Student: Which surface of the target does this nanobody cover? The target is a hemerythrin HHE cation binding domain-containing protein from Alphaproteobacteria.

Target sequence: MRGGERLQSGSAWEGGSRPDGGISKIGDACRSCLEQAIRKFETNHGRILTACEELEGLADGLPALPTNGSHLRLARRMGALLRDVHAEEEREILPVFASALGEEAVRDSVATLTEEHRTDEAFADEVCEVLMEWIAGERHHDAATLGYMLRGLFDNLRRHTARERDQLIGPACRRLASG

Starting nanobody: QVQLQESGGGLVQAGGSLRLSCAASGGTFDTLRMAWFRQAPGKAREFAAGISEDDGSTDYEDSVKGRFTISRDNAKNTMYLQMNSLKPEDTAVYYCAAFIKYRDPDTGKYTVKLYWGKGTQVTVSS

A model of the two together, with the target as the first chain:
């Protein structure tokens, strides 16, 4: 009478031969943590990509500025948005991916992505400083220059999120699918 | 201190070609993006072409697409603009621009600033 023992404890582990080296073990708790980390990553990417759309629209409309004040809200919140997203990724998301995919396997990716976080924060600070000057009427840079700065920023941010998807989210999803 | 130095400007007949160079020097830094801007007499400075250090992606203002080619040599910290099929309306001072990343060795913090060259004159005669 083994009916109760045939209940699935999860899809992460099934009986049979084990992979060597322990490299494919993902328990139910580890799977749940990775799935949650993926959702947080994707939520944060959505916030960043929405900001990129706003930056692009602002660049496309120069020298005119939006009449609804969206450019001012963007300039004020961009730095905080990036730092909030990057801090969460570095403290709570990337460590889960490193544990699930293997510390050695992702070391170079994590180091590069973390450096890009600091670079993108610094770039956003410069762009937003110039944007705030522009809004205030202090036109030390012409519209073409500001437009190029805005485009540089959103292009960097889009490329960074694509790299995170390709190097971390993709492999993690494949790992979850294979069990 | 970072300096951007343009060269290669001059006088050329319409239909001719020129190759501009911009060398970045003056310390330890990374260039994130470099671009060529131009300013025609009596007009505002405008973007002409840009290139990203990371993947080498390029962008061009519509009036120069197909005629101008931007490239860079990372080993020399030098950017180039190959200008073909030149027109009198291409007459302008051409400026190199670069986003320069610094890392403060004491704090480890990064800054990014936009730097400009002094410009090089391109004159296209009809």
């Amino acid at each position: 009478m083994r009916g109760g023992e045939r209940l699935q404890s999860g899809s992460a582990w099934e009986g049979g031969s084990r992979p060597d080296g322990g490299i494919s073990k993902i328990g139910d708790a580890c799977r749940s943590c990775l799935e949650q980390a993926i959702r947080k990553f994707e939520t944060n990417h959505g916030r960043i990509l929405t900001a990129c759309e706003e930056l692009e629209g602002l660049a496309d409309g120069l020298p005119a500025l939006p009449t609804n004040g969206s450019h001012l809200r963007l300039a004020r919140r961009m730095g905080a948005l990036l730092r909030d997203v990057h801090a969460e990724e570095e403290r709570e998301i990337l460590p889960v991916f490193a544990s699930a995919l293997g510390e050695e396997a992702v070391r170079d990716s994590v180091a590069t992505l973390t450096e890009e976080h600091r670079t993108d924060e610094a770039f956003a600070d410069e762009v937003c400083e110039v944007l705030m000057e522009w809004i205030a009427g202090e036109r030390h840079h012409d519209a073409a220059t500001l437009g190029y700065m805005l485009r540089g920023l959103f292009d960097n941010l889009r490329r960074h999120t694509a790299r995170e998807r390709d190097q971390l989210i993709g492999p993690a999803c494949r790992r979850l699918a294979s069990g | 201190q970072v300096q951007l130095q343009e060269s290669g400007g001059g006088l050329v007949q319409a239909g001719g070609s020129l190759r501009l160079s911009c060398a970045a020097s003056g310390g330890t830094f990374d260039t994130l993006r470099m671009a060529w801007f131009r300013q025609a007499p009596g007009k505002a400075r405008e973007f002409a072409a840009g290139i990203s250090e990371d993947d080498g992606s390029t962008d061009y203002e519509d009036s120069v697409k197909g005629r101008f080619t931007i490239s860079r040599d990372n080993a020399k910290n030098t950017m180039y603009l190959q200008m073909n099929s030149l027109k009198p309306e291409d007459t302008a001072v051409y400026y190199c621009a670069a986003f320069i990343k610094y890392r403060d060795p004491d704090t480890g913090k990064y800054t990014v600033k936009l730097y400009w060259g002094k410009g090089t004159q391109v004159t296209v005669s009809s």

Tutor: It covers a mostly helical surface, where the target's F123, Y148 and M149 form a hydrophobic patch accompanied by charged residues such as E115, D155 and R159. Numbering runs sequentially along each chain, not by an antibody scheme. Every structure and effect on binding here is computed, not measured.

Student: With the starting nanobody as the reference, what does K101Q+Y110M in CDR3 do?

Tutor: It is predicted to diminish binding sharply. In the reference, K101 forms a salt bridge with the target's E115 and a hydrogen bond to T119, while the binder's Y110 hydrogen-bonds to E115 and rests against R118. The design has no reliable pose. Losing both partners of E115 may be responsible, but the substitutions cannot be judged separately.

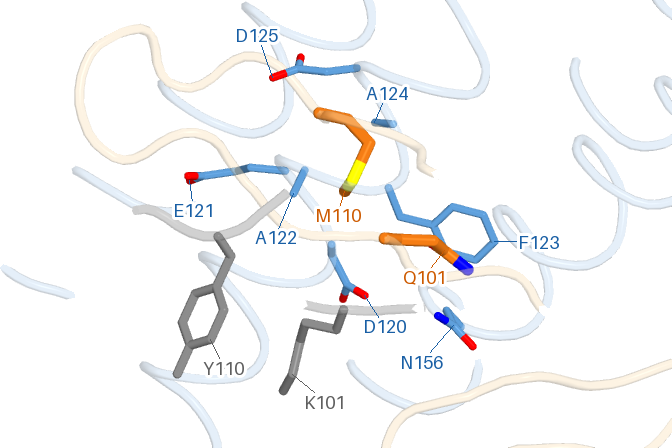
K101Q+Y110M is overlaid on the reference pose near target A122 and F123, with old side chains gray, new ones orange and target residues blue. These views use one predicted model apiece and draw its polar contacts as dashes; the discussion ignores those that don't recur across predictions.

Student: What about S57R in CDR2?

Tutor: This design ranks higher and becomes the reference. Serine makes no consistent contact, whereas arginine reaches the target's D155 to form a salt bridge. That pairing apparently outweighs bringing a positive charge near the target's R159.

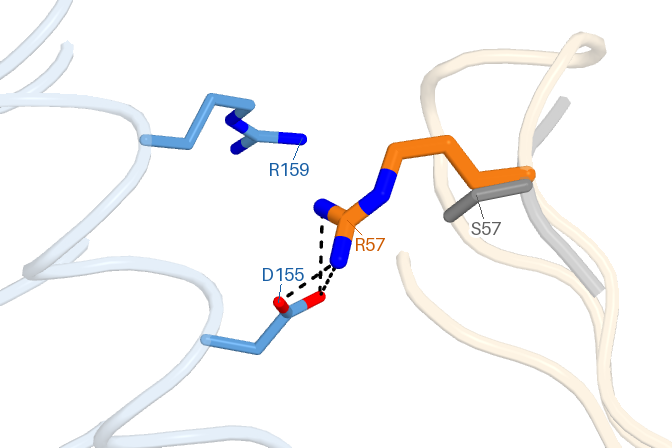
S57R is shown with target D155 and R159.

Student: How does R57D+L114A fare?

Tutor: It scores far below the reference. R57D puts a negative charge where arginine pairs with the target's D155, and L114A shortens a CDR3 side chain that touches the target's M149. Repulsion and lost packing are both plausible, though the model cannot place this design with confidence.

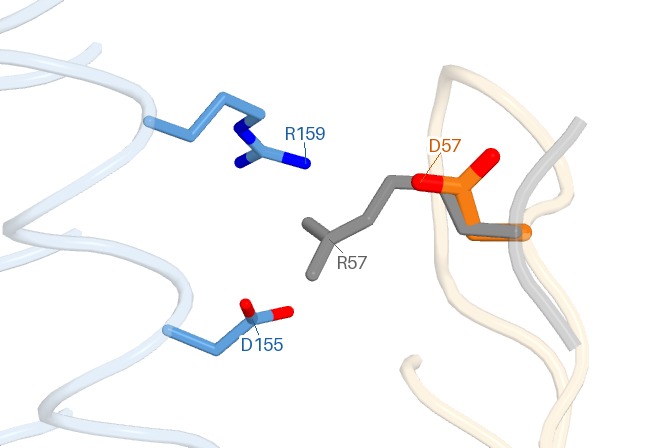
R57D is overlaid on the reference pose beside target D155 and R159.

Student: And A35W+E53W, in CDR1 and CDR2?

Tutor: The pair is expected to reduce affinity greatly. W35 meets the target's Y148 as alanine does, but W53 gives up a salt bridge to the target's R159 and finds no stable partner. The binder's D55 picks up R159, while its F99 leaves Y148 and gains V127. Bulk at position 35 may be displacing F99, although the lost bridge could also matter.

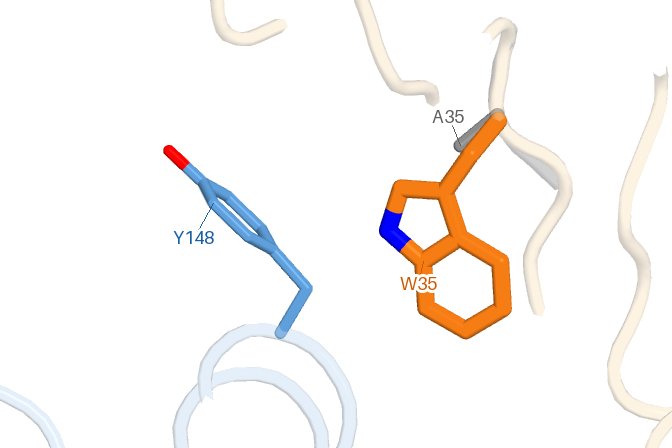
A35W is shown with target Y148.

Student: What happens with V112W+L114I in CDR3?

Tutor: It ranks much lower. W112 keeps valine's contacts with the target's A122 and F123 and adds T119, while residue 114 shifts from the target's M149 to Y148. New contacts appear elsewhere, but the binder's K101 loses its salt bridge and hydrogen bond. The large ring may crowd lysine at T119, so touching more surface need not help.

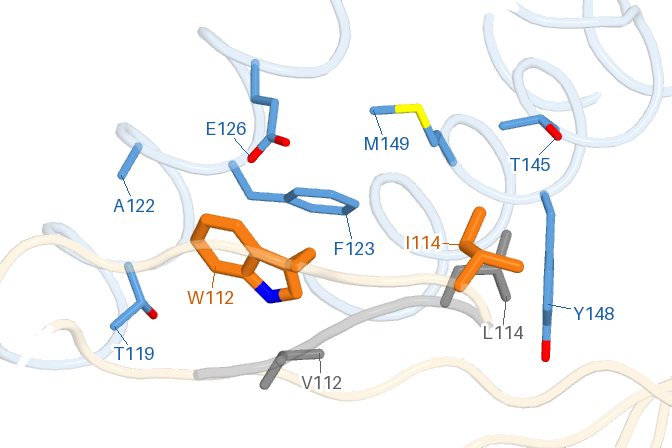
V112W+L114I is shown near target T119, F123, Y148 and M149, with the reference overlaid on the new pose.

Student: Where does K101Y+T111S land?

Tutor: It scores below the reference. Tyrosine still lies against the target's T119 but lacks lysine's hydrogen bond there and its salt bridge to E115. Binder residue 111 only grazes the target's A122 either way, so K101Y is the likelier cause, though it is not isolated.

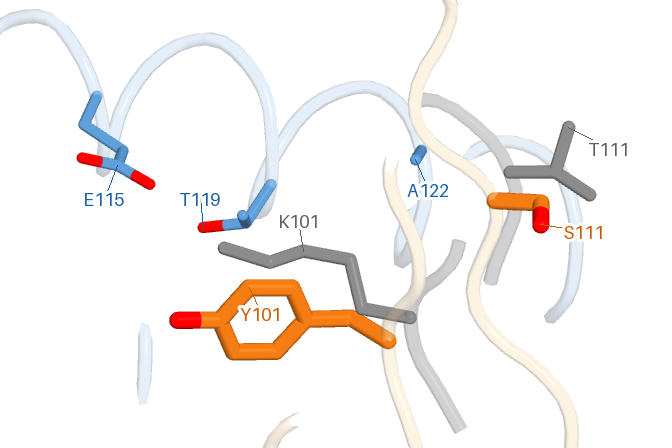
K101Y+T111S is shown with target E115, T119 and A122.

Student: What does R33I+F99D do, across CDR1 and CDR3?

Tutor: It makes the nanobody far less likely to bind, by the model. R33 lies against the target's F123 and G152, forms a salt bridge with D155, and hydrogen-bonds to N156 and the G152 backbone. Isoleucine offers only packing. Meanwhile, F99 touches the target's F123, Y148 and M149, and aspartate retains only F123. Lost polar bonds and a charge against a hydrophobic patch could each be costly.

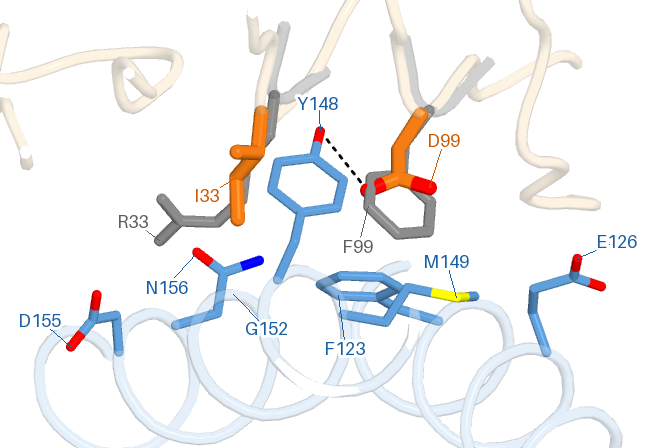
R33I+F99D is shown with target F123, Y148, M149, D155 and N156.

Student: And R33I+V112T?

Tutor: It also ranks far lower. Isoleucine cannot supply arginine's polar bonds, and threonine introduces a hydroxyl where valine meets the target's A122 and F123. These are chemical inferences, since no dependable pose emerges.

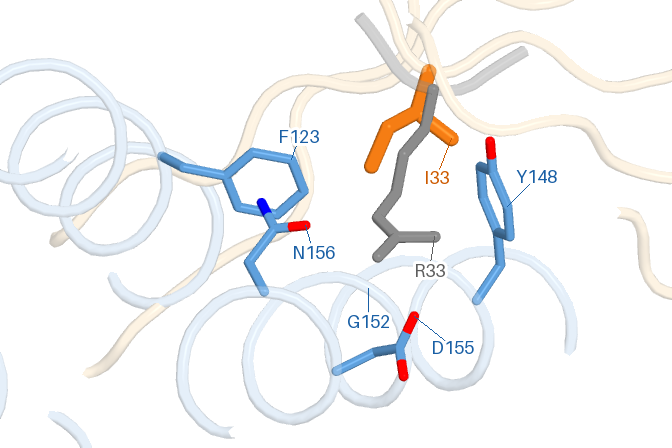
R33I is overlaid on the reference pose near target G152, D155 and N156.

Student: What about K101R alone?

Tutor: It is predicted to diminish binding greatly, and its placement is uncertain. Arginine keeps the positive charge but is longer and ends in a broad, flat group. Lysine's fit to the target's E115 and T119 therefore seems to depend on shape as well as charge.

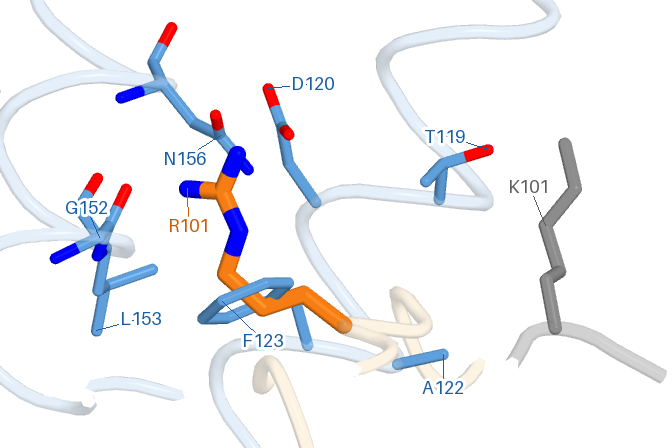
K101R is overlaid on the reference pose near target T119, D120 and F123.

Student: How does R33F+Y110W compare?

Tutor: It scores far below the reference. F33 touches the target's F123, G152 and N156 but makes none of arginine's polar bonds. W110 stays against the target's E115 and R118 without tyrosine's hydrogen bond, and the binder's K101 loses its bonds to E115 and T119. Aromatic packing appears to be a poor replacement for these polar links.

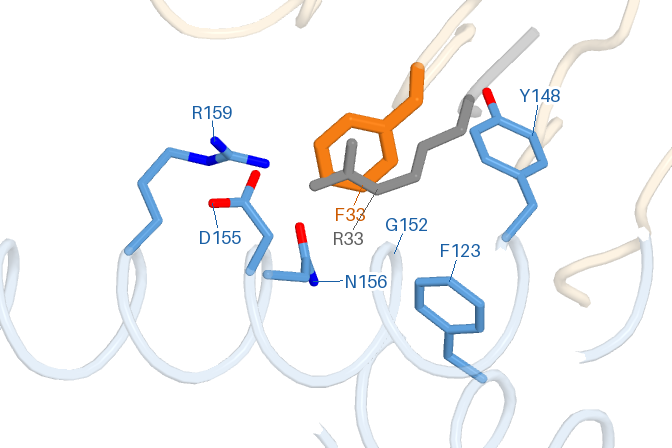
R33F is shown with target F123, G152, D155 and N156.

Student: And R33P+Y110F?

Tutor: This design is expected to reduce affinity. Proline only brushes the target's Y148 and N156, while F110, lacking a hydroxyl, keeps the target's R118 but loses E115. The contacts do not explain why the drop is smaller than in the other designs replacing R33.

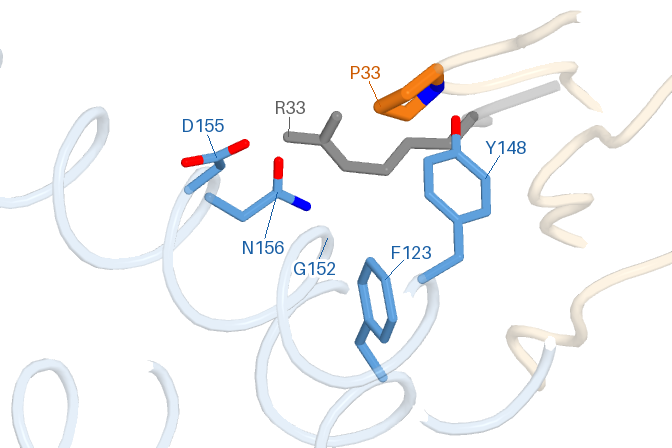
R33P is shown with target Y148, D155 and N156.

Student: What comes of V112L?

Tutor: The design is much less likely to bind, by the model. Valine sits against the target's A122 and F123, whereas leucine yields no trustworthy pose. Both are hydrophobic, so leucine's extra length or different branching may not fit there.

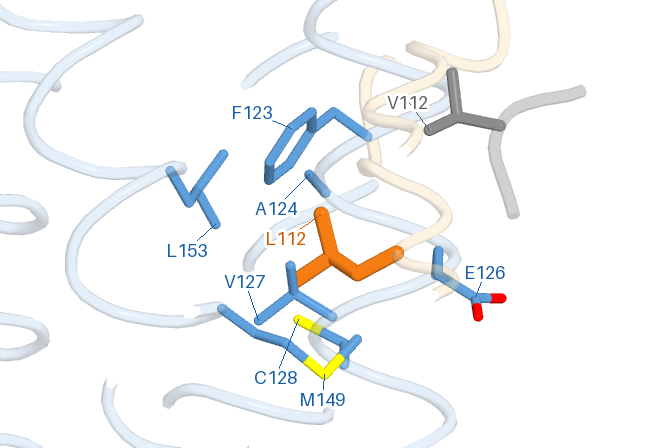
V112L is overlaid on the reference pose near target F123, E126 and V127.

Student: What does F99M do?

Tutor: It ranks lower. Methionine keeps the target's F123 and Y148 but loses M149. Although the binder's R33 gains contact with Y148, its K101 loses the bonds to E115 and T119. The flexible side chain may let the nanobody settle differently, at lysine's expense.

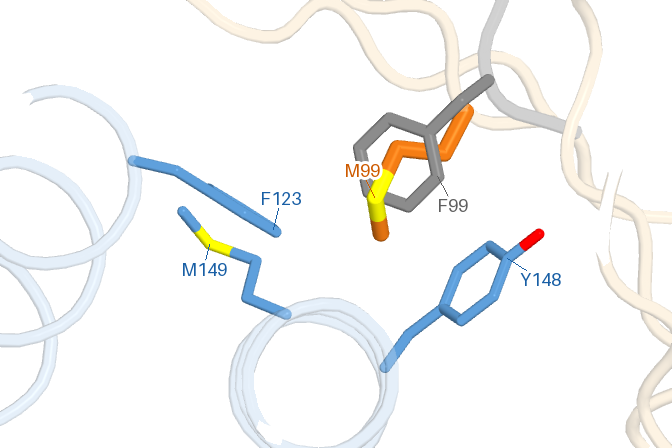
F99M is shown with target F123, Y148 and M149, with the reference overlaid on the new pose.

Student: And D54E+F99I?

Tutor: It is predicted to boost binding and becomes the reference. In CDR2, D54 hardly reaches the target's R159, whereas the longer E54 rests against it, despite nearing the target's negative E116. I99 holds the target's F123 and Y148. The binder's R45 gains contact with A144, its L114 touches T145, and its W116 hydrogen-bonds to T145.

Like methionine, isoleucine loses M149, so that contact seems dispensable, but here K101 keeps its bonds. A compact, branched side chain may seat the nanobody better, although neither substitution can take the credit alone.

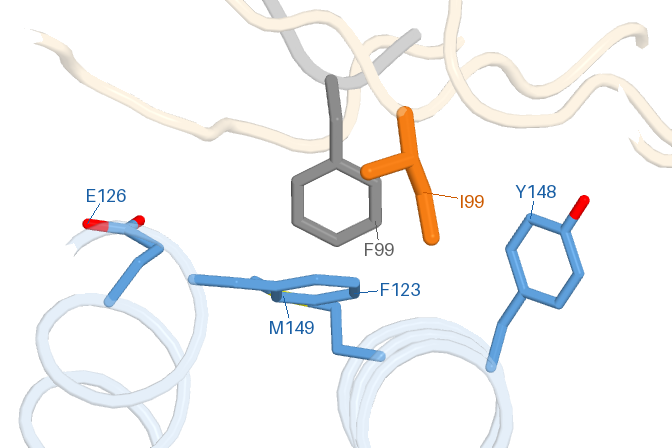
F99I is shown with target F123, Y148 and M149.

Student: What does K101R do on this reference?

Tutor: Again it ranks far lower. Lysine bonds to the target's E115 and T119, while the arginine design cannot be placed reliably. The same result on two backgrounds strengthens the inference that charge alone is insufficient.

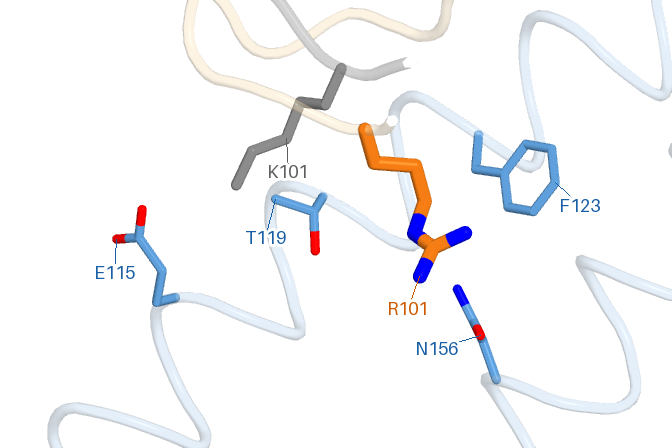
K101R is shown with target E115, T119 and F123.

Student: Which design is best overall?

Tutor: The one carrying D54E+S57R+F99I, which ranks above the starting nanobody and has a confidently predicted interface.

Its sequence is: QVQLQESGGGLVQAGGSLRLSCAASGGTFDTLRMAWFRQAPGKAREFAAGISEEDGRTDYEDSVKGRFTISRDNAKNTMYLQMNSLKPEDTAVYYCAAIIKYRDPDTGKYTVKLYWGKGTQVTVSS

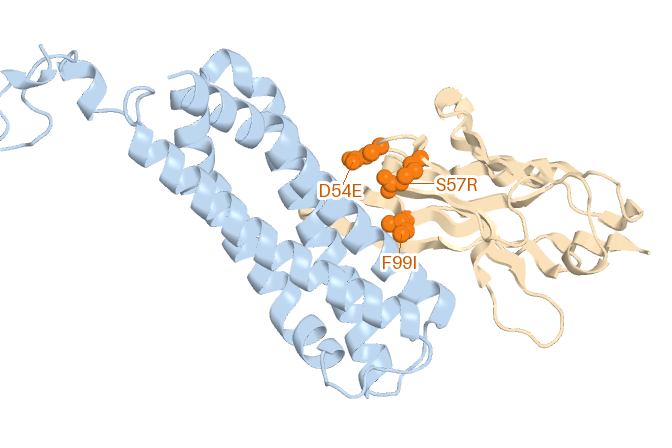
The whole complex shows the target in pale blue and the binder in pale orange, with the D54E+S57R+F99I side chains as orange spheres.

Student: So what does this target want from a binder?

Tutor: The predictions favor closely fitted hydrophobic packing held by specific polar bonds. Arginines at binder positions 33 and 57 pair with the target's D155, with R33 also bonding to N156, and lysine at 101 engages the target's E115 and T119.

For packing, they favor valine at 112 against the target's A122 and F123, and isoleucine at 99 against F123 and Y148, in combination with glutamate at 54 beside R159. The binder's A35 and L114, with framework residues F37 and W116, cover the surface around the target's A144, T145 and Y148.

The predictions argue against replacing K101, even with arginine, enlarging V112, or using methionine at 99. Less certainly, because the evidence comes from paired substitutions, they disfavor removing R33 or Y110, putting tryptophans at 35 and 53, and placing a negative charge at 57 or 99.